# Mutating a minibinder against 5-formyltetrahydrofolate cyclo-ligase from Bacillota

Target sequence: MKPKDALRKTLRESRDAMAQDVRLSASAKIAKNALWLASDVQRIGIYLSMKSEVDTIEIITSLLLDHKEVYLPKVQGKDLQWIRIFDFKSLKASSFGVLEPTEGESIDVCDIDLMFIPMLGFDSSLHRVGYGAGFYDRALKNYHGKKIGLCYASGYVDRIDTHPHDIPVDVVITENEIISKHL

Starting binder: MRDDSVMARDFYIDRLQGPLERAERELRRYRDGNDDDDDDDIERERLEYIRFFLKARIPRIEA

Backbone model:
Amino acid sequence: MKPKDALRKTLRESRDAMAQDVRLSASAKIAKNALWLASDVQRIGIYLSMKSEVDTIEIITSLLLDHKEVYLPKVQGKDLQWIRIFDFKSLKASSFGVLEPTEGESIDVCDIDLMFIPMLGFDSSLHRVGYGAGFYDRALKNYHGKKIGLCYASGYVDRIDTHPHDIPVDVVITENEIISKHL
Amino acid sequence: MRDDSVMARDFYIDRLQGPLERAERELRRYRDGNDDDDDDDIERERLEYIRFFLKARIPRIEA
Repeated sequence: MKPKDALRKTLRESRDAMAQDVRLSASAKIAKNALWLASDVQRIGIYLSMKSEVDTIEIITSLLLDHKEVYLPKVQGKDLQWIRIFDFKSLKASSFGVLEPTEGESIDVCDIDLMFIPMLGFDSSLHRVGYGAGFYDRALKNYHGKKIGLCYASGYVDRIDTHPHDIPVDVVITENEIISKHL
Repeated sequence: MRDDSVMARDFYIDRLQGPLERAERELRRYRDGNDDDDDDDIERERLEYIRFFLKARIPRIEA
């Protein structure tokens, strides 16, 4: 097993072991700060949370009610396509119960002002441990908007071995703090 | 045994009440769907699906 795969497994197991009420409470604290950071922008890319991920339901619903442009990712081959939603009508459950956009207008990722990014873990340099398929690293390659990671505080690790082309986020929000580079 | 888990769930549910109340308040502007304006029908349907999703989620957490 590659070292990064072992770290992913450890972080995934730790996150899955969190009690649901702890995850939901942490997610609510994260959502408050996420909404504050998104208040100045119009086009937001965000994931629809599944399983033990930081829950994004409050964030998505509040942004939709504020008439923000909300874009959900849809896997297209090795890449993410970003599809606008207006509500939850056009979402269909997959075989895993995860809601995915079935139709909608796509946007070039470069036109998204702010992106909320899922992760298993992060380090002090704001590199992230993702799920291993590289979707966000490819999506972020030419992206110049705000990159905001959503992660539980327990996902902090001392060091992440990185490939030279791995792209750190600008900010990580945990239930305890907003962590940014000193820039 | 402490009720910390109940308090944590209540906090999450309370955060969802805000968007739910917003959707319900805005829906009161569309009394019966007898509106000739297509834009009003689209907005009402949008709000109804947001409300429905939130209303379905809250009982699932409380269970």

All structures and binding effects here are predicted by computation, not measured in a laboratory.

## Round 1: R15F

The complex with R15F is predicted to be about as tight as with the starting design, which remains the running best. In the binder's first helix, R15 lies against target K32 and forms a salt bridge with E58. Phenylalanine instead meets target L24, S27, A28 and D55. Binder P19 picks up E58, while binder Y12 loses its hydrogen bond to D55. New packing may roughly offset the lost polar contacts.

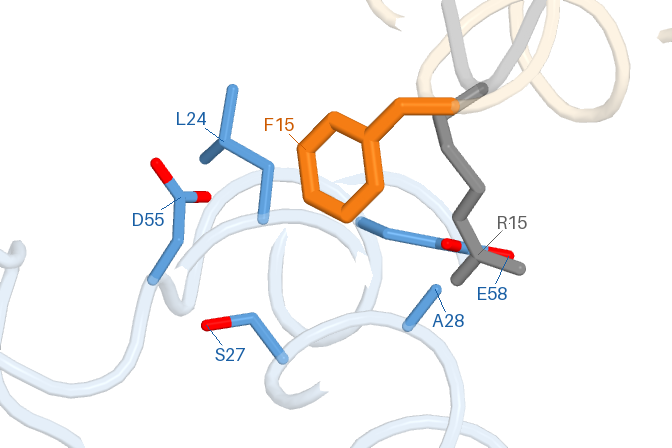
R15F near L24, S27, A28, D55 and E58, with the old side chain gray, the new one orange and target residues blue. These views use one predicted model apiece and draw its polar contacts as dashes; the text goes by what most predictions agree on, which may be fewer bonds.

## Round 2: L54S

The L54S variant shows reduced predicted binding. L54, in the binder's second helix, rests against T61 on a target helix. With serine, the binder cannot be placed reliably. A small polar side chain presumably fails to replace leucine's nonpolar surface.

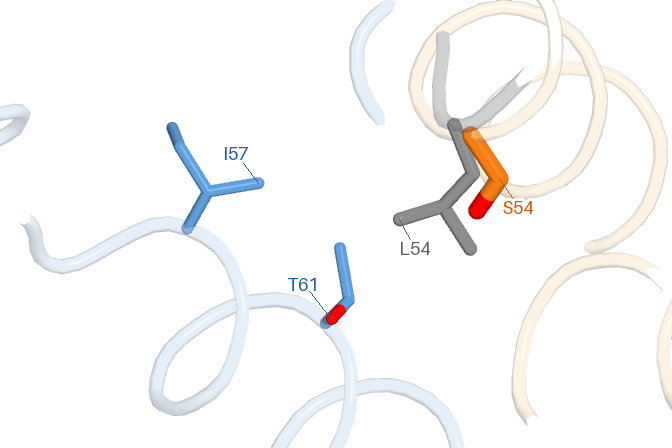
L54S overlaid on the earlier pose, beside target I57 and T61.

## Round 3: E43F

The computed verdict on E43F is that it destabilizes binding. E43, in the second helix, only grazes target loop residue H67, and the phenylalanine variant has no dependable pose. So marginal a contact does not explain the loss.

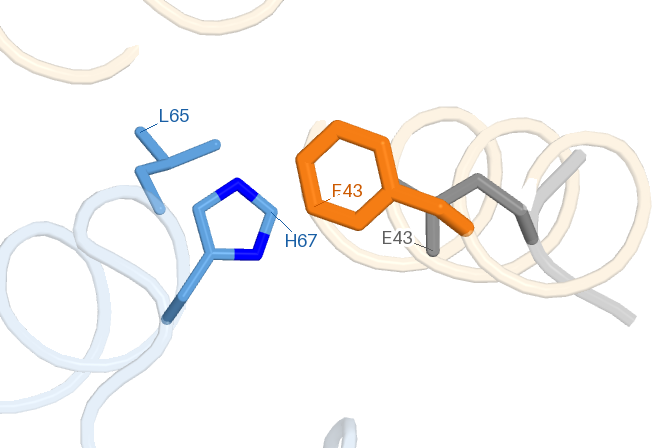
E43F beside target L65 and H67.

## Round 4: F53L

F53L probably impairs binding, according to the prediction. The ring of F53, in the second helix, sits against target I57 and F88, a hydrophobic patch shared by a helix and a loop. With leucine, the binding mode is uncertain. Hydrophobicity alone may be insufficient without the broad aromatic face.

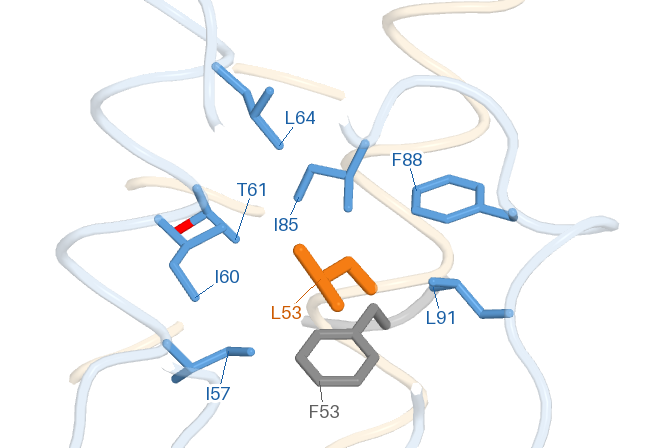
F53L among target residues including I57, T61, L64 and F88.

## Round 5: E45P

In the E45P variant, predicted recognition of the target is poorer than in the running best. E45, in the second helix, lies against target loop residue K89 and forms a salt bridge with it. Proline yields no trustworthy pose. It removes the negative charge and may also distort the helix.

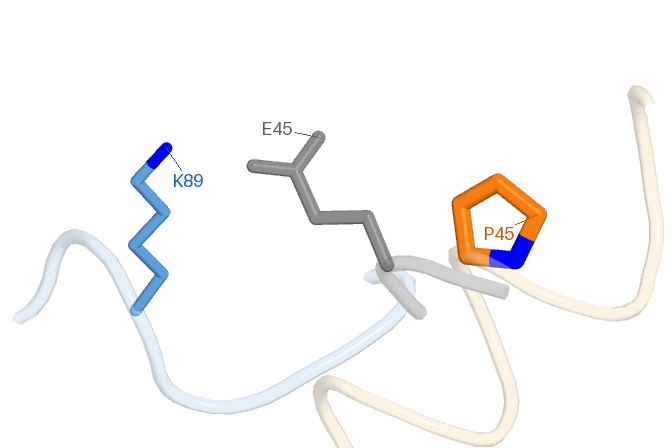
E45P beside target K89.

## Round 6: E43Y

Swapped into the running best, E43Y is predicted to impair binding. Tyrosine replaces the glutamate that skims target H67, and the binder's placement is again unresolved. Both aromatic substitutions fare worse, suggesting that this peripheral site prefers charge or less bulk, though the contacts cannot say which.

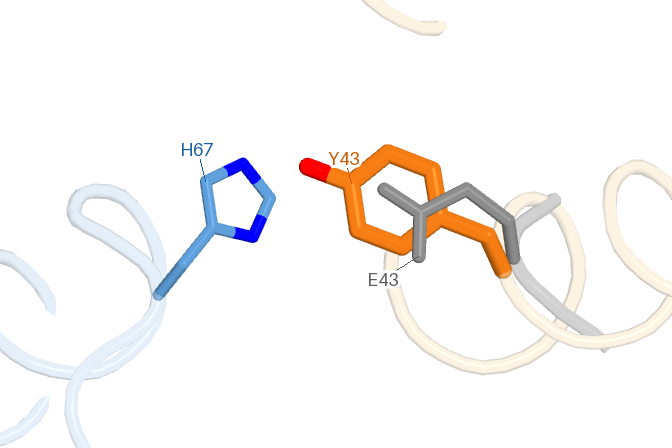
E43Y beside target H67.

## Round 7: L47K

The complex with L47K is predicted to be looser than with the running best. L47, in the second helix, only brushes target L65, and the lysine variant has no reliable docking arrangement. That faint contact explains little, although a charge may be unwelcome beside the target's leucine.

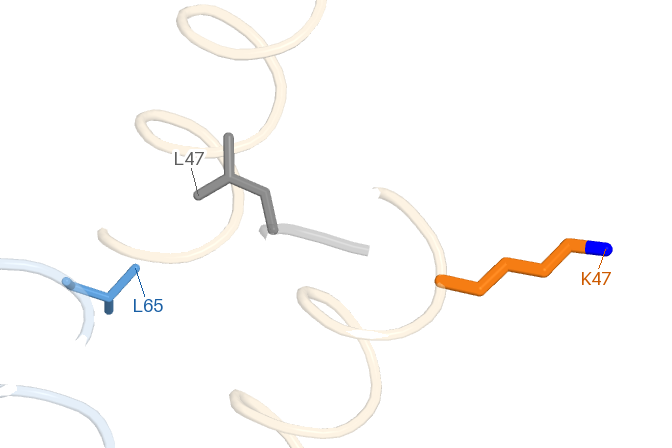
L47K overlaid on the earlier pose, beside target L65.

## Round 8: A8N

The A8N variant shows greatly improved predicted binding and becomes the running best. A8, in the first helix, simply touches target helix residue D21. Asparagine keeps that contact, adds a hydrogen bond to D21 and reaches S25. Its short amide seems well matched to these polar neighbors, apparently outweighing the loss of packing between binder R57 and target I57.

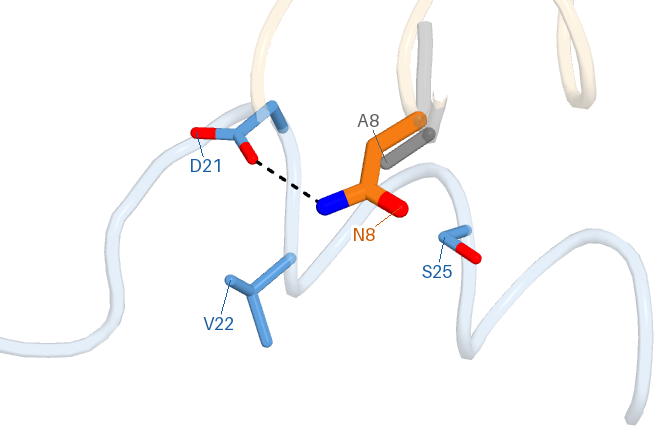
A8N near target D21, V22 and S25.

## Round 9: F53V

Added to the A8N design, F53V is computed to destabilize binding. Valine still touches target F88 but no longer reaches I57, and binder I50 loses contact with target L64 and D87. A new hydrogen bond from binder N8 to S25 does not compensate. Together with F53L, this suggests that smaller aliphatic side chains cover the patch less well than phenylalanine.

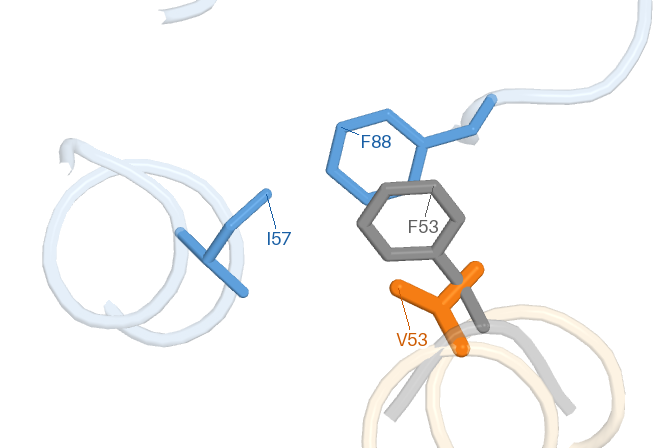
F53V beside target I57 and F88.

## Round 10: E45A

E45A probably impairs binding severely, by this prediction. The salt bridge to target K89 disappears, and alanine makes no lasting contact with the target. As with proline, removing the charge opposite that lysine is a plausible cause, and alanine is unlikely to disrupt a helix.

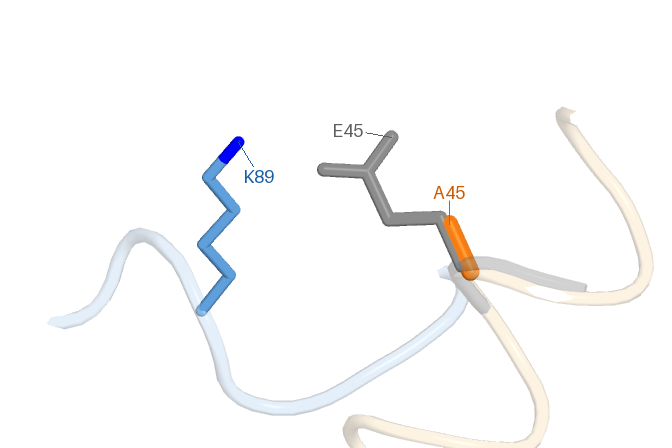
E45A beside target K89.

## Round 11: Y12F

In the Y12F variant, predicted recognition is far poorer than in the running best. Y12, in the first helix, lies against target L24 and loop residue D55, forming a hydrogen bond with the aspartate. Phenylalanine lacks only the hydroxyl, yet no convincing pose emerges. That hydrogen bond may help anchor the helix.

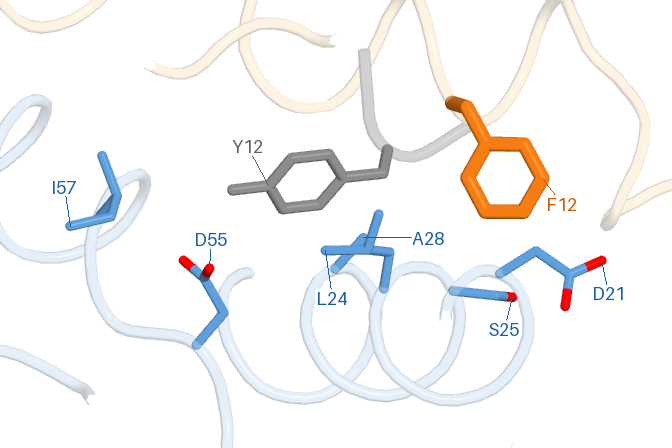
Y12F among target residues including L24, A28, D55 and I57.

## Round 12: E45I

Swapped into the running best, E45I is predicted to impair binding sharply. Isoleucine cannot form glutamate's salt bridge with target K89, and the pose becomes uncertain. Proline, alanine and isoleucine differ in shape but are all uncharged, which points to the charge mattering in these designs.

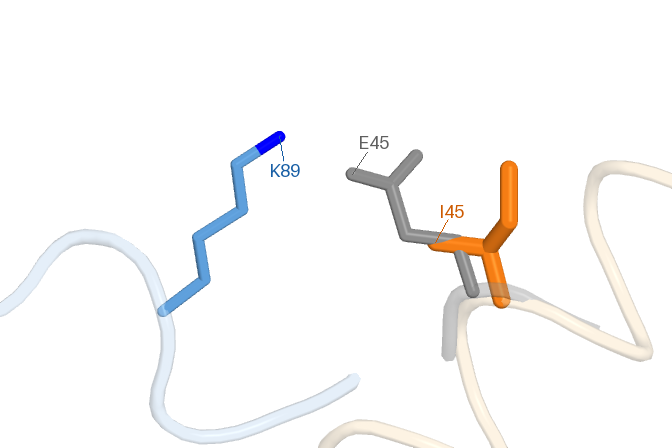
E45I beside target K89.

## Round 13: I61N

The complex with I61N is predicted to be much looser than with the running best. I61, near the end of the second helix, nestles against target L24. The asparagine variant cannot be positioned with confidence. A polar amide is presumably a poor partner for that leucine.

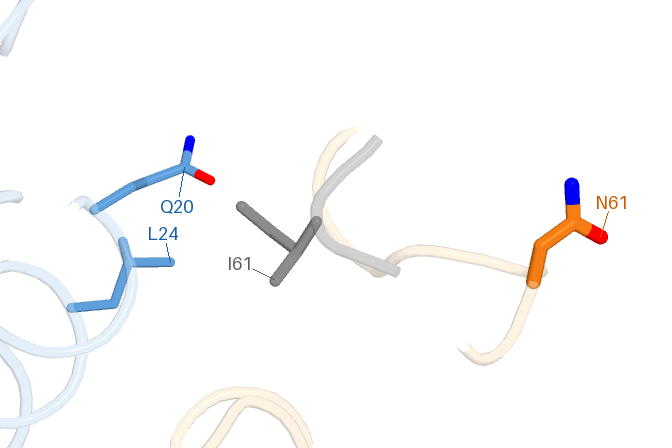
I61N overlaid on the earlier pose, near target Q20 and L24.

## Round 14: Y49N

The Y49N variant shows improved predicted binding, making A8N/Y49N the running best. Y49, in the second helix, rests on target loop residues D87 and K89. Asparagine keeps both contacts, adds F88 and forms a hydrogen bond with the F88 backbone. The compact amide may fit the loop more closely than the ring does. Binder E45 loses its salt bridge to K89, so that pairing appears dispensable once N49 is present.

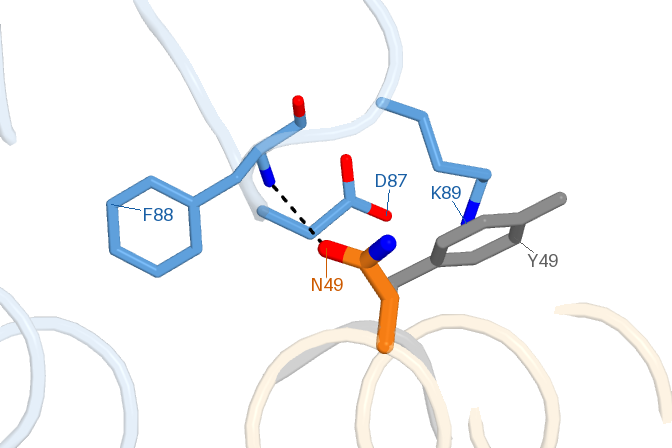
Y49N against target D87, F88 and K89.

## Round 15: R46F

Added to A8N/Y49N, R46F is computed to be strongly destabilizing for binding. R46, in the second helix, donates a hydrogen bond to the backbone of target L64 and touches F86. Phenylalanine contacts L64 and L65 but cannot make that bond. Binder N49 also lets go of F88, bonding to D87 instead. Arginine may therefore help hold this stretch in position against the loop.

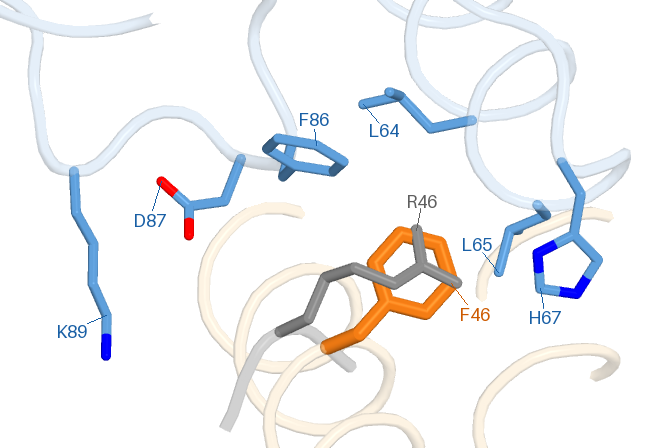
R46F among target residues including L64, L65, H67 and F86.

## Round 16: R57M

R57M probably weakens binding greatly, according to the model. Binder R57, in the second helix, forms a salt bridge with target D55, whereas methionine merely grazes target I57. Binder N8 also loses its hydrogen bond to D21 and its contact with S25. New hydrogen bonds from binder E43 and R46 to H67 do not make up the difference, suggesting that the positive charge beside D55 matters.

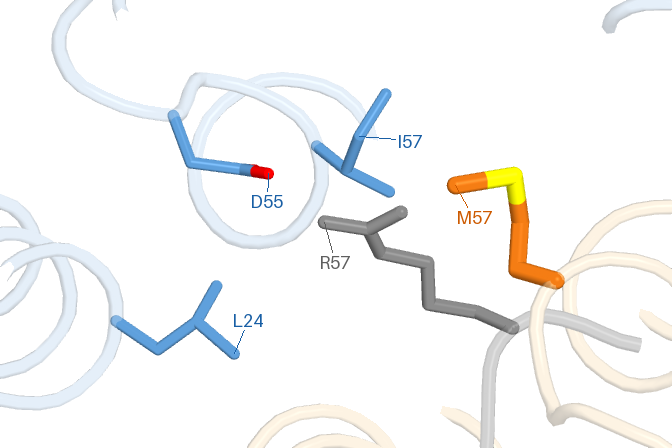
R57M near target L24, D55 and I57.

## Round 17: Y12F

With Y12F now made in A8N/Y49N, predicted recognition is far poorer than in the running best. This time a pose is available: phenylalanine keeps target L24 but loses both the packing and the hydrogen bond with D55. Binder S5 and R9 lose D21, and N8 loses S25. Both Y12F results support the idea that the hydroxyl helps seat the first helix.

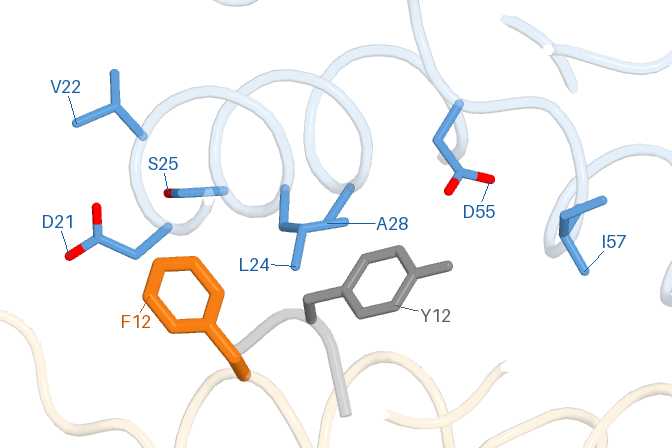
Y12F among target residues including D21, L24, S25 and D55.

## Round 18: N8L

Swapped into the running best, N8L is predicted to impair binding heavily. Leucine gives up asparagine's hydrogen bond to target D21 and its packing on D21 and S25, touching Q20 instead. Binder S5 and R9 also lose D21, and F11 loses A28, while R15 gains a salt bridge to D55. Since asparagine outperforms both alanine and leucine, its advantage likely comes from hydrogen bonding rather than bulk.

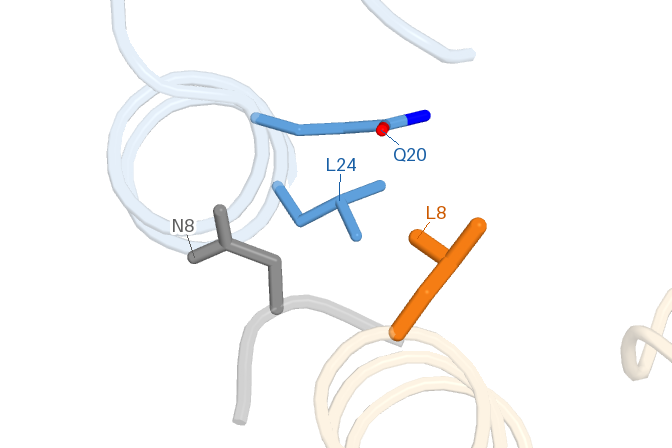
N8L near target Q20 and L24, with the old binder overlaid on the new pose.

## The final design

The best design overall is A8N/Y49N, with a confidently modelled interface and far better predicted binding than the start.

Final binder: MRDDSVMNRDFYIDRLQGPLERAERELRRYRDGNDDDDDDDIERERLENIRFFLKARIPRIEA

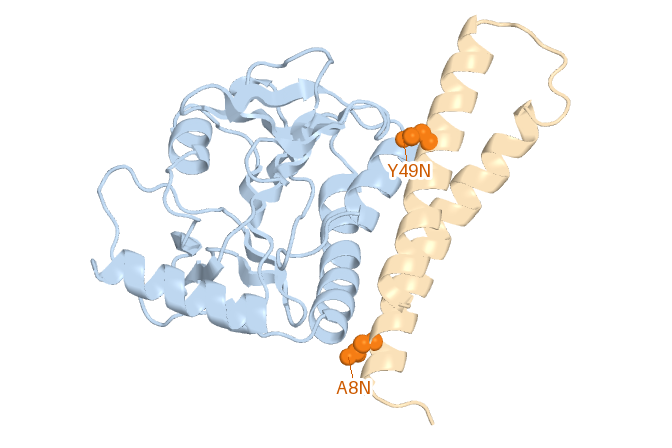
The final complex, with the target pale blue, the binder pale orange and the A8N and Y49N side chains as orange spheres.

## What this target wants

The predictions favor polar side chains placed to make specific bonds. Asparagine suits binder position 8, facing target D21, and position 49, facing the F88 backbone. Target D55 is best served by tyrosine at 12 and arginine at 57, and the L64 backbone by arginine at 46. Nonpolar replacements for N8, Y12, R46 and R57 all lower predicted binding sharply.

They also favor hydrophobic packing from the second helix: phenylalanine at 53 against target I57 and F88, leucine at 54 against T61, and isoleucine at 61 against L24. Smaller side chains at 53 and polar ones at 47, 54 or 61 are best avoided, as are aromatics at 43. Glutamate is preferred at 45, although it is tested only before Y49N removes its salt bridge.

Position 15 tolerates either arginine or phenylalanine. Binder F11, R22 and I50 also make up part of the modelled interface, but their preferences remain untested.